# Mutating a nanobody against Johnsonella ignava thiamine diphosphokinase

The target was thiamine diphosphokinase from Johnsonella ignava.

Target sequence: MGILKKTPESVYLIAGKPSDKAFVKNFLINKKDNELIFAVDSGLEALDSINIVPDIILGDFDSVGKGILKKYIDKKDIRIIRHNPIKDASDTELAVDECIKARIRKIYMLNCLGGRMDHTFANIYLAYKCIKNDVDVYIFDEFNKIYFRKSSFELNRSNLYGKYIAFFSTYRPVSNFYITGFKYPLRTQVLDSWLNPSLTISNELIEPSGYVSFEDGAVMVIESRDKKPDWSNNK

Starting nanobody, numbered sequentially along the chain: QVQLVESGGGLVQSGDSLRLSCTASGRSFSNDFFGWYRQAPGKRRELVADISTKGITIYADSVKGRFTISRDNTKDTVYLQMNSLKPEDTAVYYCNANDAKRKKRYWGKGTQVTVSS

Predicted complex (target, then binder):
């Protein structure tokens, strides 16, 4: 079943990992009217605390305060998806599966990093699952932007999330991996982060544009910064 | 149907020049990244040169300064000018187009380049 009659361009998926309250609010300031906010499990509490109403709420709701859920359960414009607490997939994975079924083109995953590392690791794998289904997915927190690419791509320095950028192989090596425009250029027939895990970390795009070329495989890209933004200036 | 057709290969002497061409058809390729790869017998296929939509180029160390990649978007054609050829350049050369929008890659059938001593 689709999320809307007209498929929106993007979905903002809000999970329950801790973050600065200002982060989610400032990230959503540029949301278009036809884009959706999807609260997953305790992500509802995060949105409630900043007075943002989701379009879709999914989970078994064992960890969410009953009073908070009651604020939304009878609202006509909010879709609530409940599922069996005994299941083969996490609430975040089920929410992503709903987006794939609805033919959503892009997913922003917020509050998906930190805390228990098994959850964090699974959410990173879930972003890769989206790429395999031709869905653009980006994981954000205050310090990090994480995404995957299956083919060569260009980067613009003015659009980067932070000073630093790193490139990792995924479950298998990346063949003929070449980058140019970066402080530390790299040319290797094989990029294998299981063998050389720190090879690409702390790189910087020093030209106005950079080019990442590779023949086969999938590259995980992490754009990062040491300090969270100053939200007091709406930046 | 997307097709990539290489041409310009052949047998040459060490020190000679060759120009490879690859013409793409089936749609517009102005937003594709193009590359030249080569494979010698018993070796892995390796990148020779790559060119982005913005004209940013990458070269393998073994060919830098000798080979030049260029593109003509009005003809959907990519070129590889190969100067000062060495026997080590002997390989089948493959054209590649990388469609970032559809997240697909396309390969030509390859053209043989043989450089004798």

All structures, and all verdicts on whether a mutation helped, harmed or maintained binding, were computed rather than measured.

## Step 1: I56T

The CDR2 mutation I56T underperformed in silico against the starting design, which remained the reference (the best design so far). Ile56 had rested against target Ser209 and Tyr211, whereas the mutant could not be placed reliably. Threonine, smaller and more polar, may have covered the tyrosine less well.

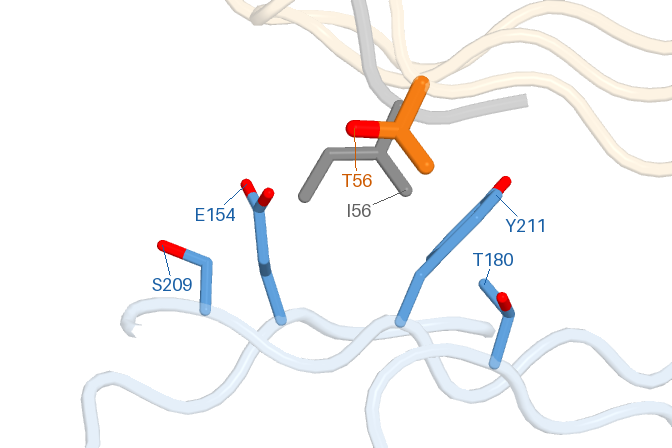
I56T, with the old side chain gray, the new one orange, and target residues, including Ser209 and Tyr211, blue. These views use one predicted model apiece and draw its polar contacts as dashes; only those that persist from model to model count as bonds in the text.

## Step 2: I58V

Also in CDR2, I58V was inferior by the score and was discarded. Ile58 had spanned target Tyr178, Thr180 and Tyr211. No dependable model of the mutant complex emerged, but valine, one carbon shorter, plausibly underfilled this largely aromatic patch.

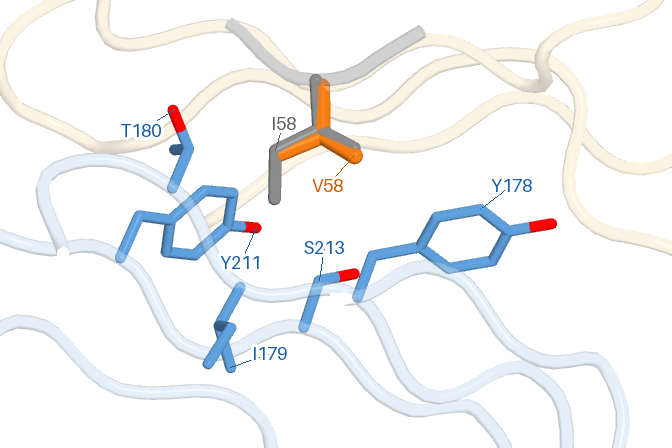
I58V beside target Tyr178, Thr180 and Tyr211.

## Step 3: F33I, I51M and R105L

Together, F33I (CDR1), I51M (CDR2) and R105L (CDR3) underperformed the reference in silico. Phe33 had covered target Ser152, Phe153, Glu154 and Tyr211, while Ile51 only grazed that tyrosine. Arg105 had hydrogen-bonded to the target backbone at Lys150, Phe214 and Glu215, which a leucine side chain cannot do. The variant's placement was uncertain, and no single mutation could be blamed.

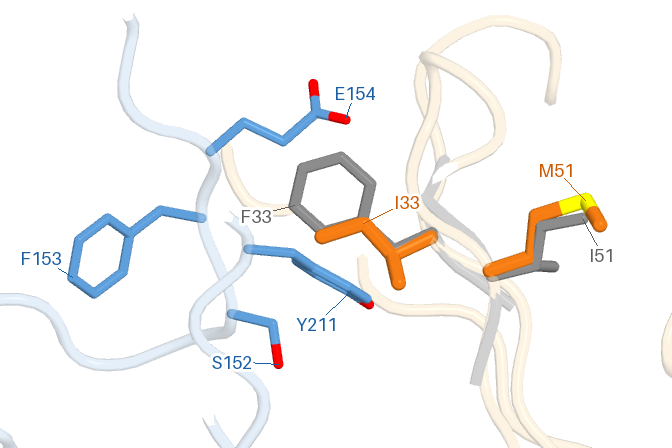
F33I and I51M, laid onto the reference pose, near target Phe153 and Tyr211.

## Step 4: I56F

With I56F, the nanobody was inferior by the score. The contacts of Ile56 with target Ser209 and Tyr211 gave way to an ill-defined complex. Since threonine had also fared poorly, the shape of isoleucine may have mattered alongside its hydrophobicity.

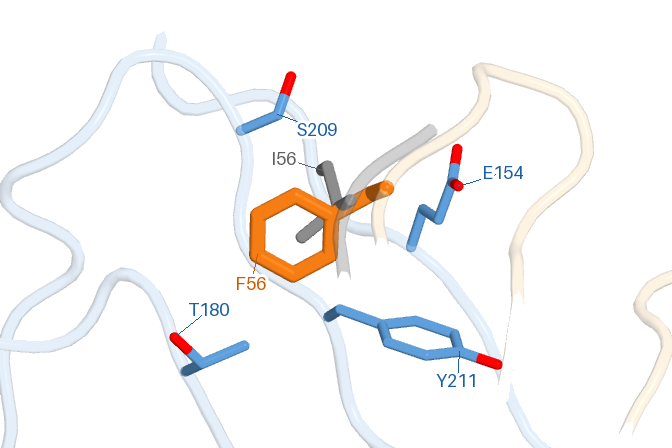
I56F next to target Ser209 and Tyr211.

## Step 5: K103N

The CDR3 mutation K103N outperformed the starting design in silico, giving a new reference. Lys103 had formed a salt bridge with target Asp136. Asn103 instead hydrogen-bonded to the target backbone at Phe148, Lys150 and Ser151 and lay against Arg149 and Lys150. The backbone of binder Asp99 and Ala100 gained bonds to target Ser151 and Arg149, respectively, although binder Ser52 lost its bond to target Glu154. An amide, able to both donate and accept hydrogen bonds, probably suited this exposed backbone.

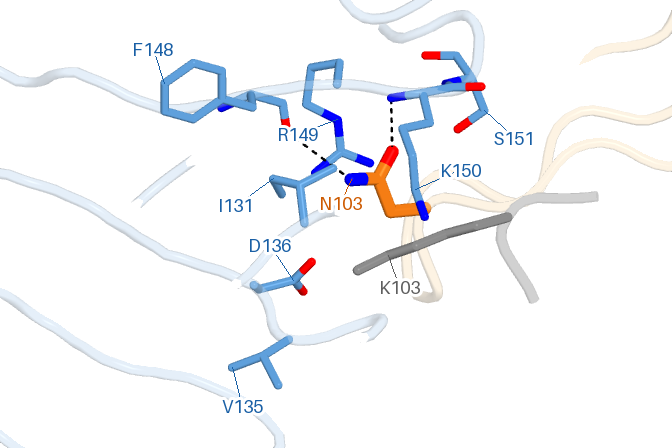
K103N among target Asp136, Phe148, Arg149, Lys150 and Ser151.

## Step 6: K54H, I58T and N98T

Combining K54H and I58T in CDR2 with N98T in CDR3 gave a design far inferior by the score. Lys54 had formed a salt bridge with target Glu154, Ile58 had touched target Tyr178, Thr180 and Tyr211, and Asn98 had bonded to the backbone of target Ser152. Reduced charge and hydrophobic surface may both have contributed, but the mutant lacked a trustworthy pose and the effects were inseparable.

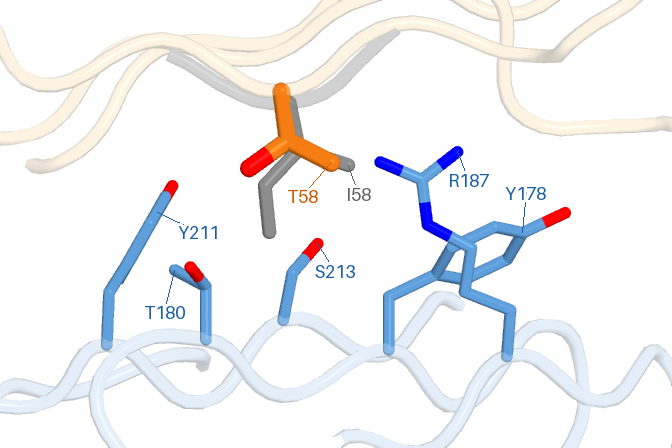
I58T, superimposed on the reference pose, with target Tyr178, Thr180 and Tyr211.

## Step 7: S52N

In CDR2, S52N roughly matched the reference in silico and was not adopted. Asparagine leaned on target Tyr211 as serine had, and its amide found no hydrogen-bond partner on the target.

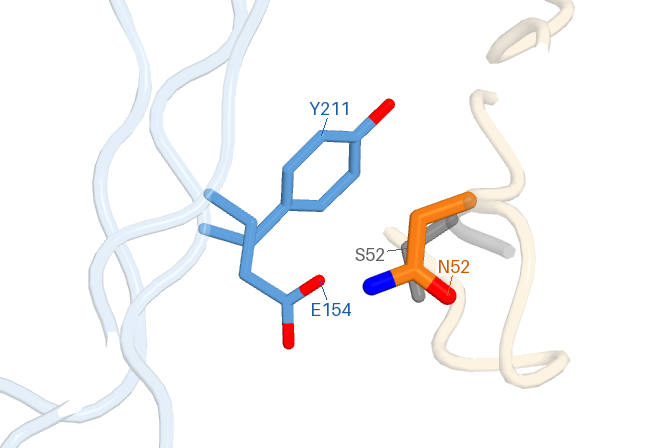
S52N beside target Glu154 and Tyr211.

## Step 8: D50N, T57I and N103Q

The variant carrying D50N and T57I in CDR2 and N103Q in CDR3 was superior by the score, and all three entered the reference. Asn50 kept the aspartate's hydrogen bond to target Ser213 and still touched Tyr211, though without bonding to it. Position 57 made no consistent target contact before or after. The longer Gln103 retained only the backbone bond to target Lys150, but reached target Ile131 and hydrogen-bonded to Asp136. Binder Ser52 and Thr53 also gained bonds to target Glu154. This step alone could not apportion the credit.

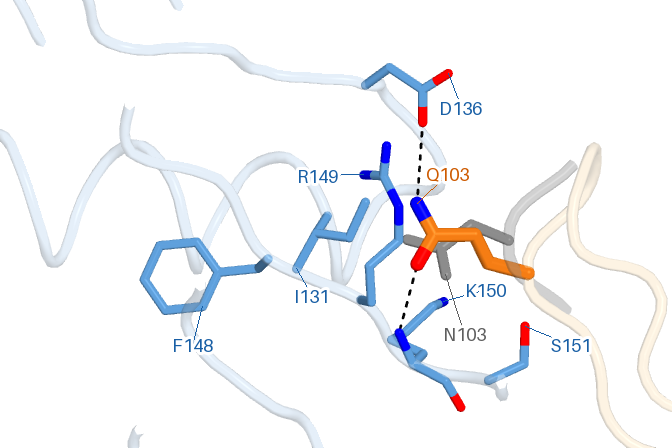
N103Q among target Ile131, Asp136, Arg149 and Lys150.

## Step 9: Q103Y

Q103Y underperformed the new reference in silico. Tyrosine lay against target Asp136 and hydrogen-bonded to Arg149, but gave up glutamine's contact with Ile131 and its bonds to Asp136 and the Lys150 backbone. A rigid ring seemed a poor substitute for a flexible amide.

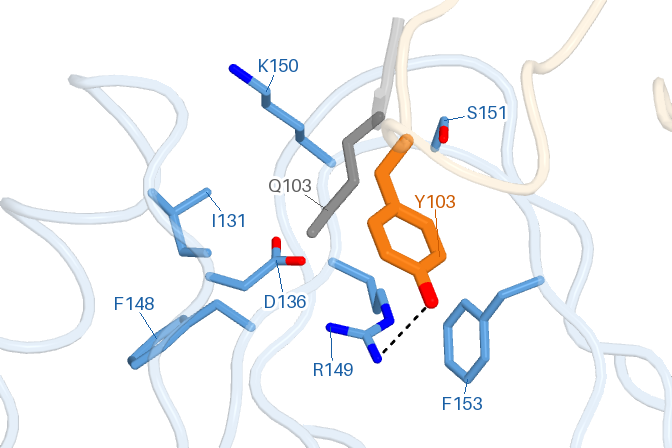
Q103Y near target Asp136, Arg149 and Ser151.

## Step 10: Q103E

By the score, Q103E was inferior to the reference. Glutamate preserved the contacts with target Arg149 and Lys150, but replaced the hydrogen bond to target Asp136 with a close approach of negative charges. Because the side chain's shape hardly changed, repulsion was the likely cause.

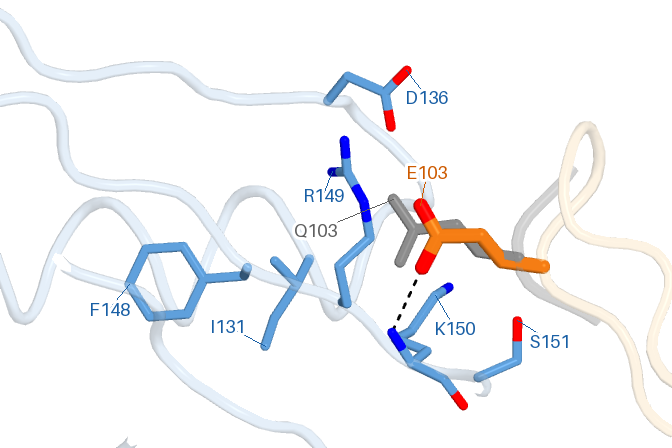
Q103E with target Asp136, Arg149 and Lys150.

## Step 11: R105L

Introduced alone, R105L underperformed in silico. Arg105 had hydrogen-bonded to the target backbone at Lys150, Glu215 and Gly217 and formed a salt bridge with Asp216. Leucine merely brushed target Glu215, suggesting that this acidic stretch called for a long, positively charged hydrogen-bond donor.

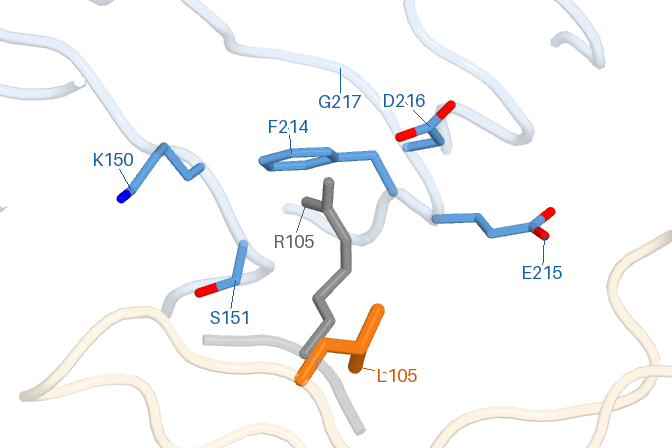
R105L beside target Lys150, Glu215, Asp216 and Gly217.

## Step 12: S52N

Made on the current background, S52N outperformed the reference in silico and was carried forward. Like the serine it replaced, Asn52 touched target Tyr211 and hydrogen-bonded to Glu154, and binder Lys54 gained a salt bridge to that glutamate. In step 7 the asparagine had made no such bond, so its value apparently depended on the surrounding sequence.

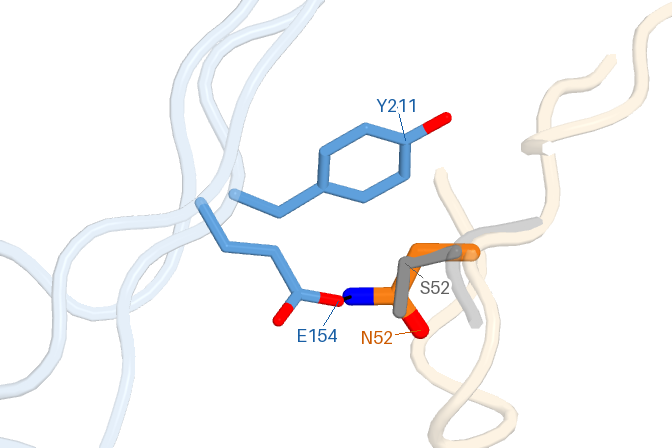
S52N with target Glu154 and Tyr211.

## Step 13: I56R

The I56R variant proved inferior by the score. Where isoleucine had touched only target Tyr211, arginine added a salt bridge to target Glu207 and bonds to the backbone of Thr180 and Ser209. Elsewhere, binder Phe33 lost contact with target Glu154, and binder Gln103 with target Ile131. The local gains did not explain the result; the cost of desolvating arginine may have outweighed them.

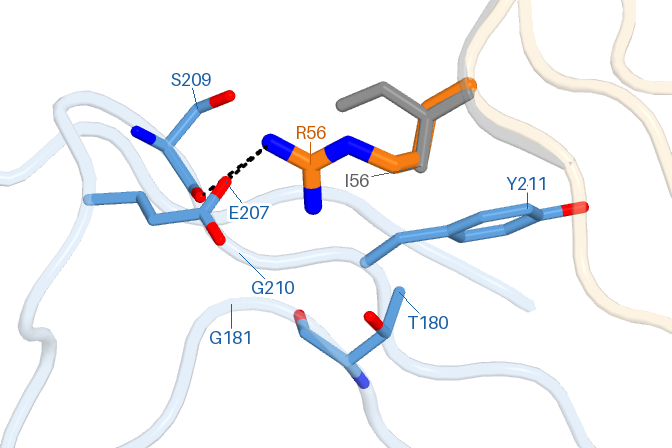
I56R among target Thr180, Glu207, Ser209 and Tyr211.

## Step 14: N50D, I56R and K101S

N50D, I56R and the CDR3 mutation K101S together underperformed by a wide margin in silico. Asp50 regained a hydrogen bond to target Tyr211, and Arg56 again paired with target Glu207. Neither lysine nor serine at binder position 101 engaged the target steadily. The contacts offered no clear reason for so large a decline.

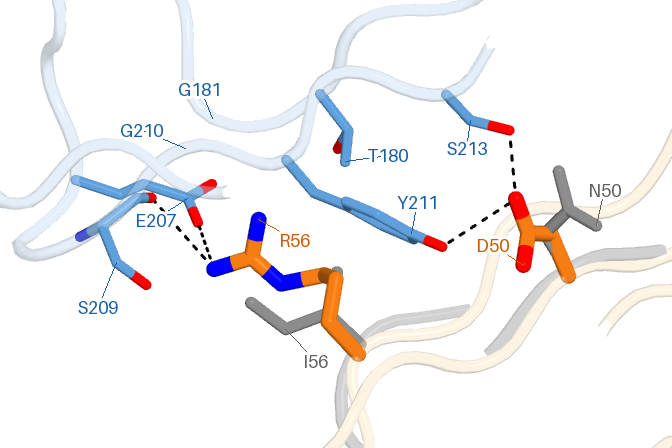
I56R and N50D near target Glu207, Tyr211 and Ser213.

## Step 15: N50D, K54S and I56R

A design with N50D, K54S and I56R was far inferior by the score. Asp50 and Arg56 behaved much as in step 14. Ser54 hydrogen-bonded to target Glu154 but lacked lysine's salt bridge to it and bond to target Asn156. The two mutations shared with step 14 may have driven both declines, although K54S could have contributed here.

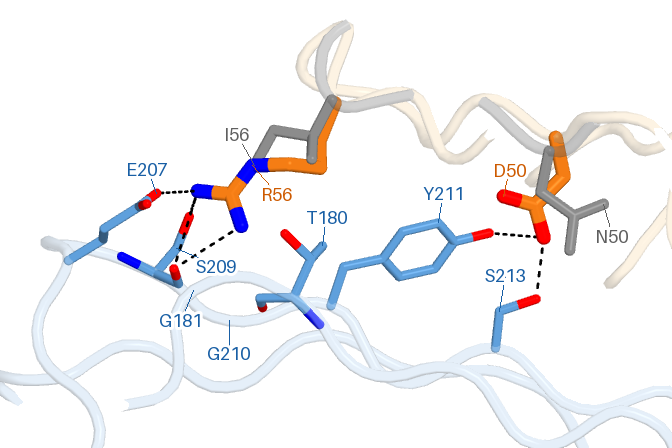
I56R and N50D beside target Thr180, Ser209, Tyr211 and Ser213.

## Step 16: N50D

On its own, the reversion N50D underperformed the reference in silico. Aspartate kept the bond to target Ser213 and added one to Tyr211, so lost contacts were not the explanation. A charge may have been costly to bury against these neutral residues. This comparison isolated a preference for Asn50, introduced in step 8.

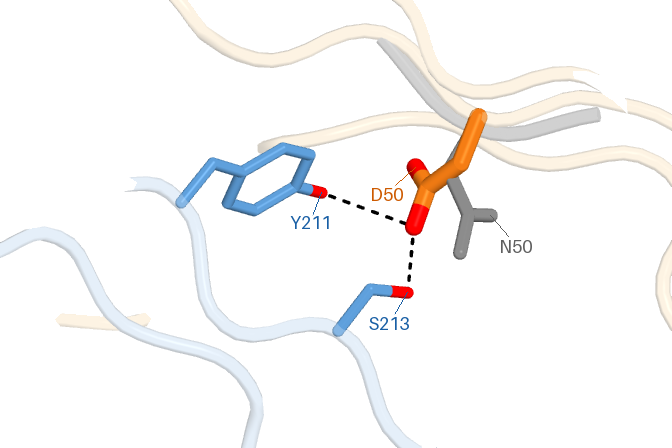
N50D next to target Tyr211 and Ser213.

## Step 17: A100L

A100L, in CDR3, was markedly inferior by the score and was rejected. Alanine had lightly touched target Ser151 and Ser152, and leucine only skimmed Ser152 and Phe153. Binder Lys104 lost its salt bridge to target Asp134, but also an unfavorable approach to target Lys150. The bulkier residue may have shifted the loop, though the contacts hardly accounted for the size of the effect.

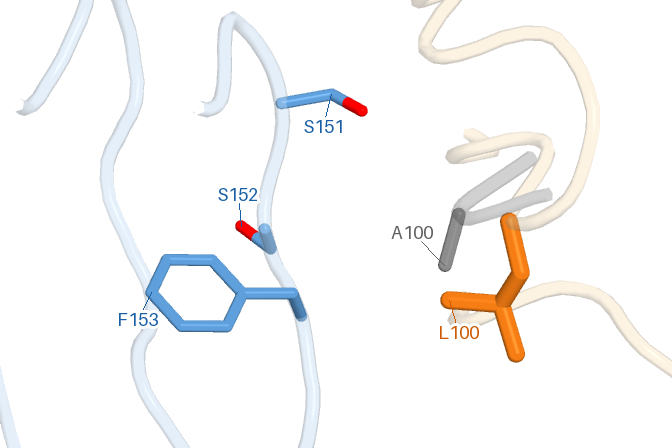
A100L beside target Ser151, Ser152 and Phe153.

## The design with D50N, S52N, T57I and K103Q

The best design, reached in step 12, far outperformed the starting nanobody in silico. Its interface was predicted with moderate confidence.

Final sequence: QVQLVESGGGLVQSGDSLRLSCTASGRSFSNDFFGWYRQAPGKRRELVANINTKGIIIYADSVKGRFTISRDNTKDTVYLQMNSLKPEDTAVYYCNANDAKRQKRYWGKGTQVTVSS

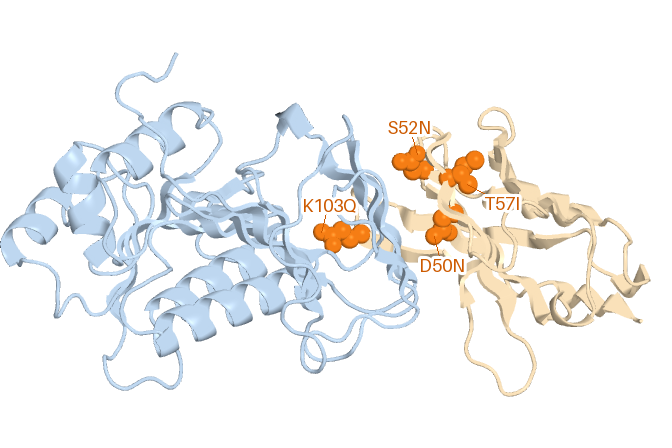
The final complex, with the target pale blue, the binder pale orange and side chains differing from the start as orange spheres.

The predictions favored hydrophobic cover around target Tyr211, supplied by binder Phe33, Ile56 and Ile58, with neutral Asn50 bonding to target Ser213. They favored Asn52 and Lys54 facing target Glu154, although Lys54, like Phe33, was never mutated alone. In CDR3 they favored an amide at position 103, between target Asp136 and the Lys150 backbone, and arginine at 105, against target Glu215 and Asp216. Binder framework residues Tyr37, Arg45 and Trp107 also met target Glu215 but went untested.

The models disfavored acidic residues at binder positions 50 and 103, tyrosine at 103, leucine at 100 or 105, and every replacement tried for Ile56 or Ile58. Extra hydrogen bonds or salt bridges did not by themselves ensure better predicted binding.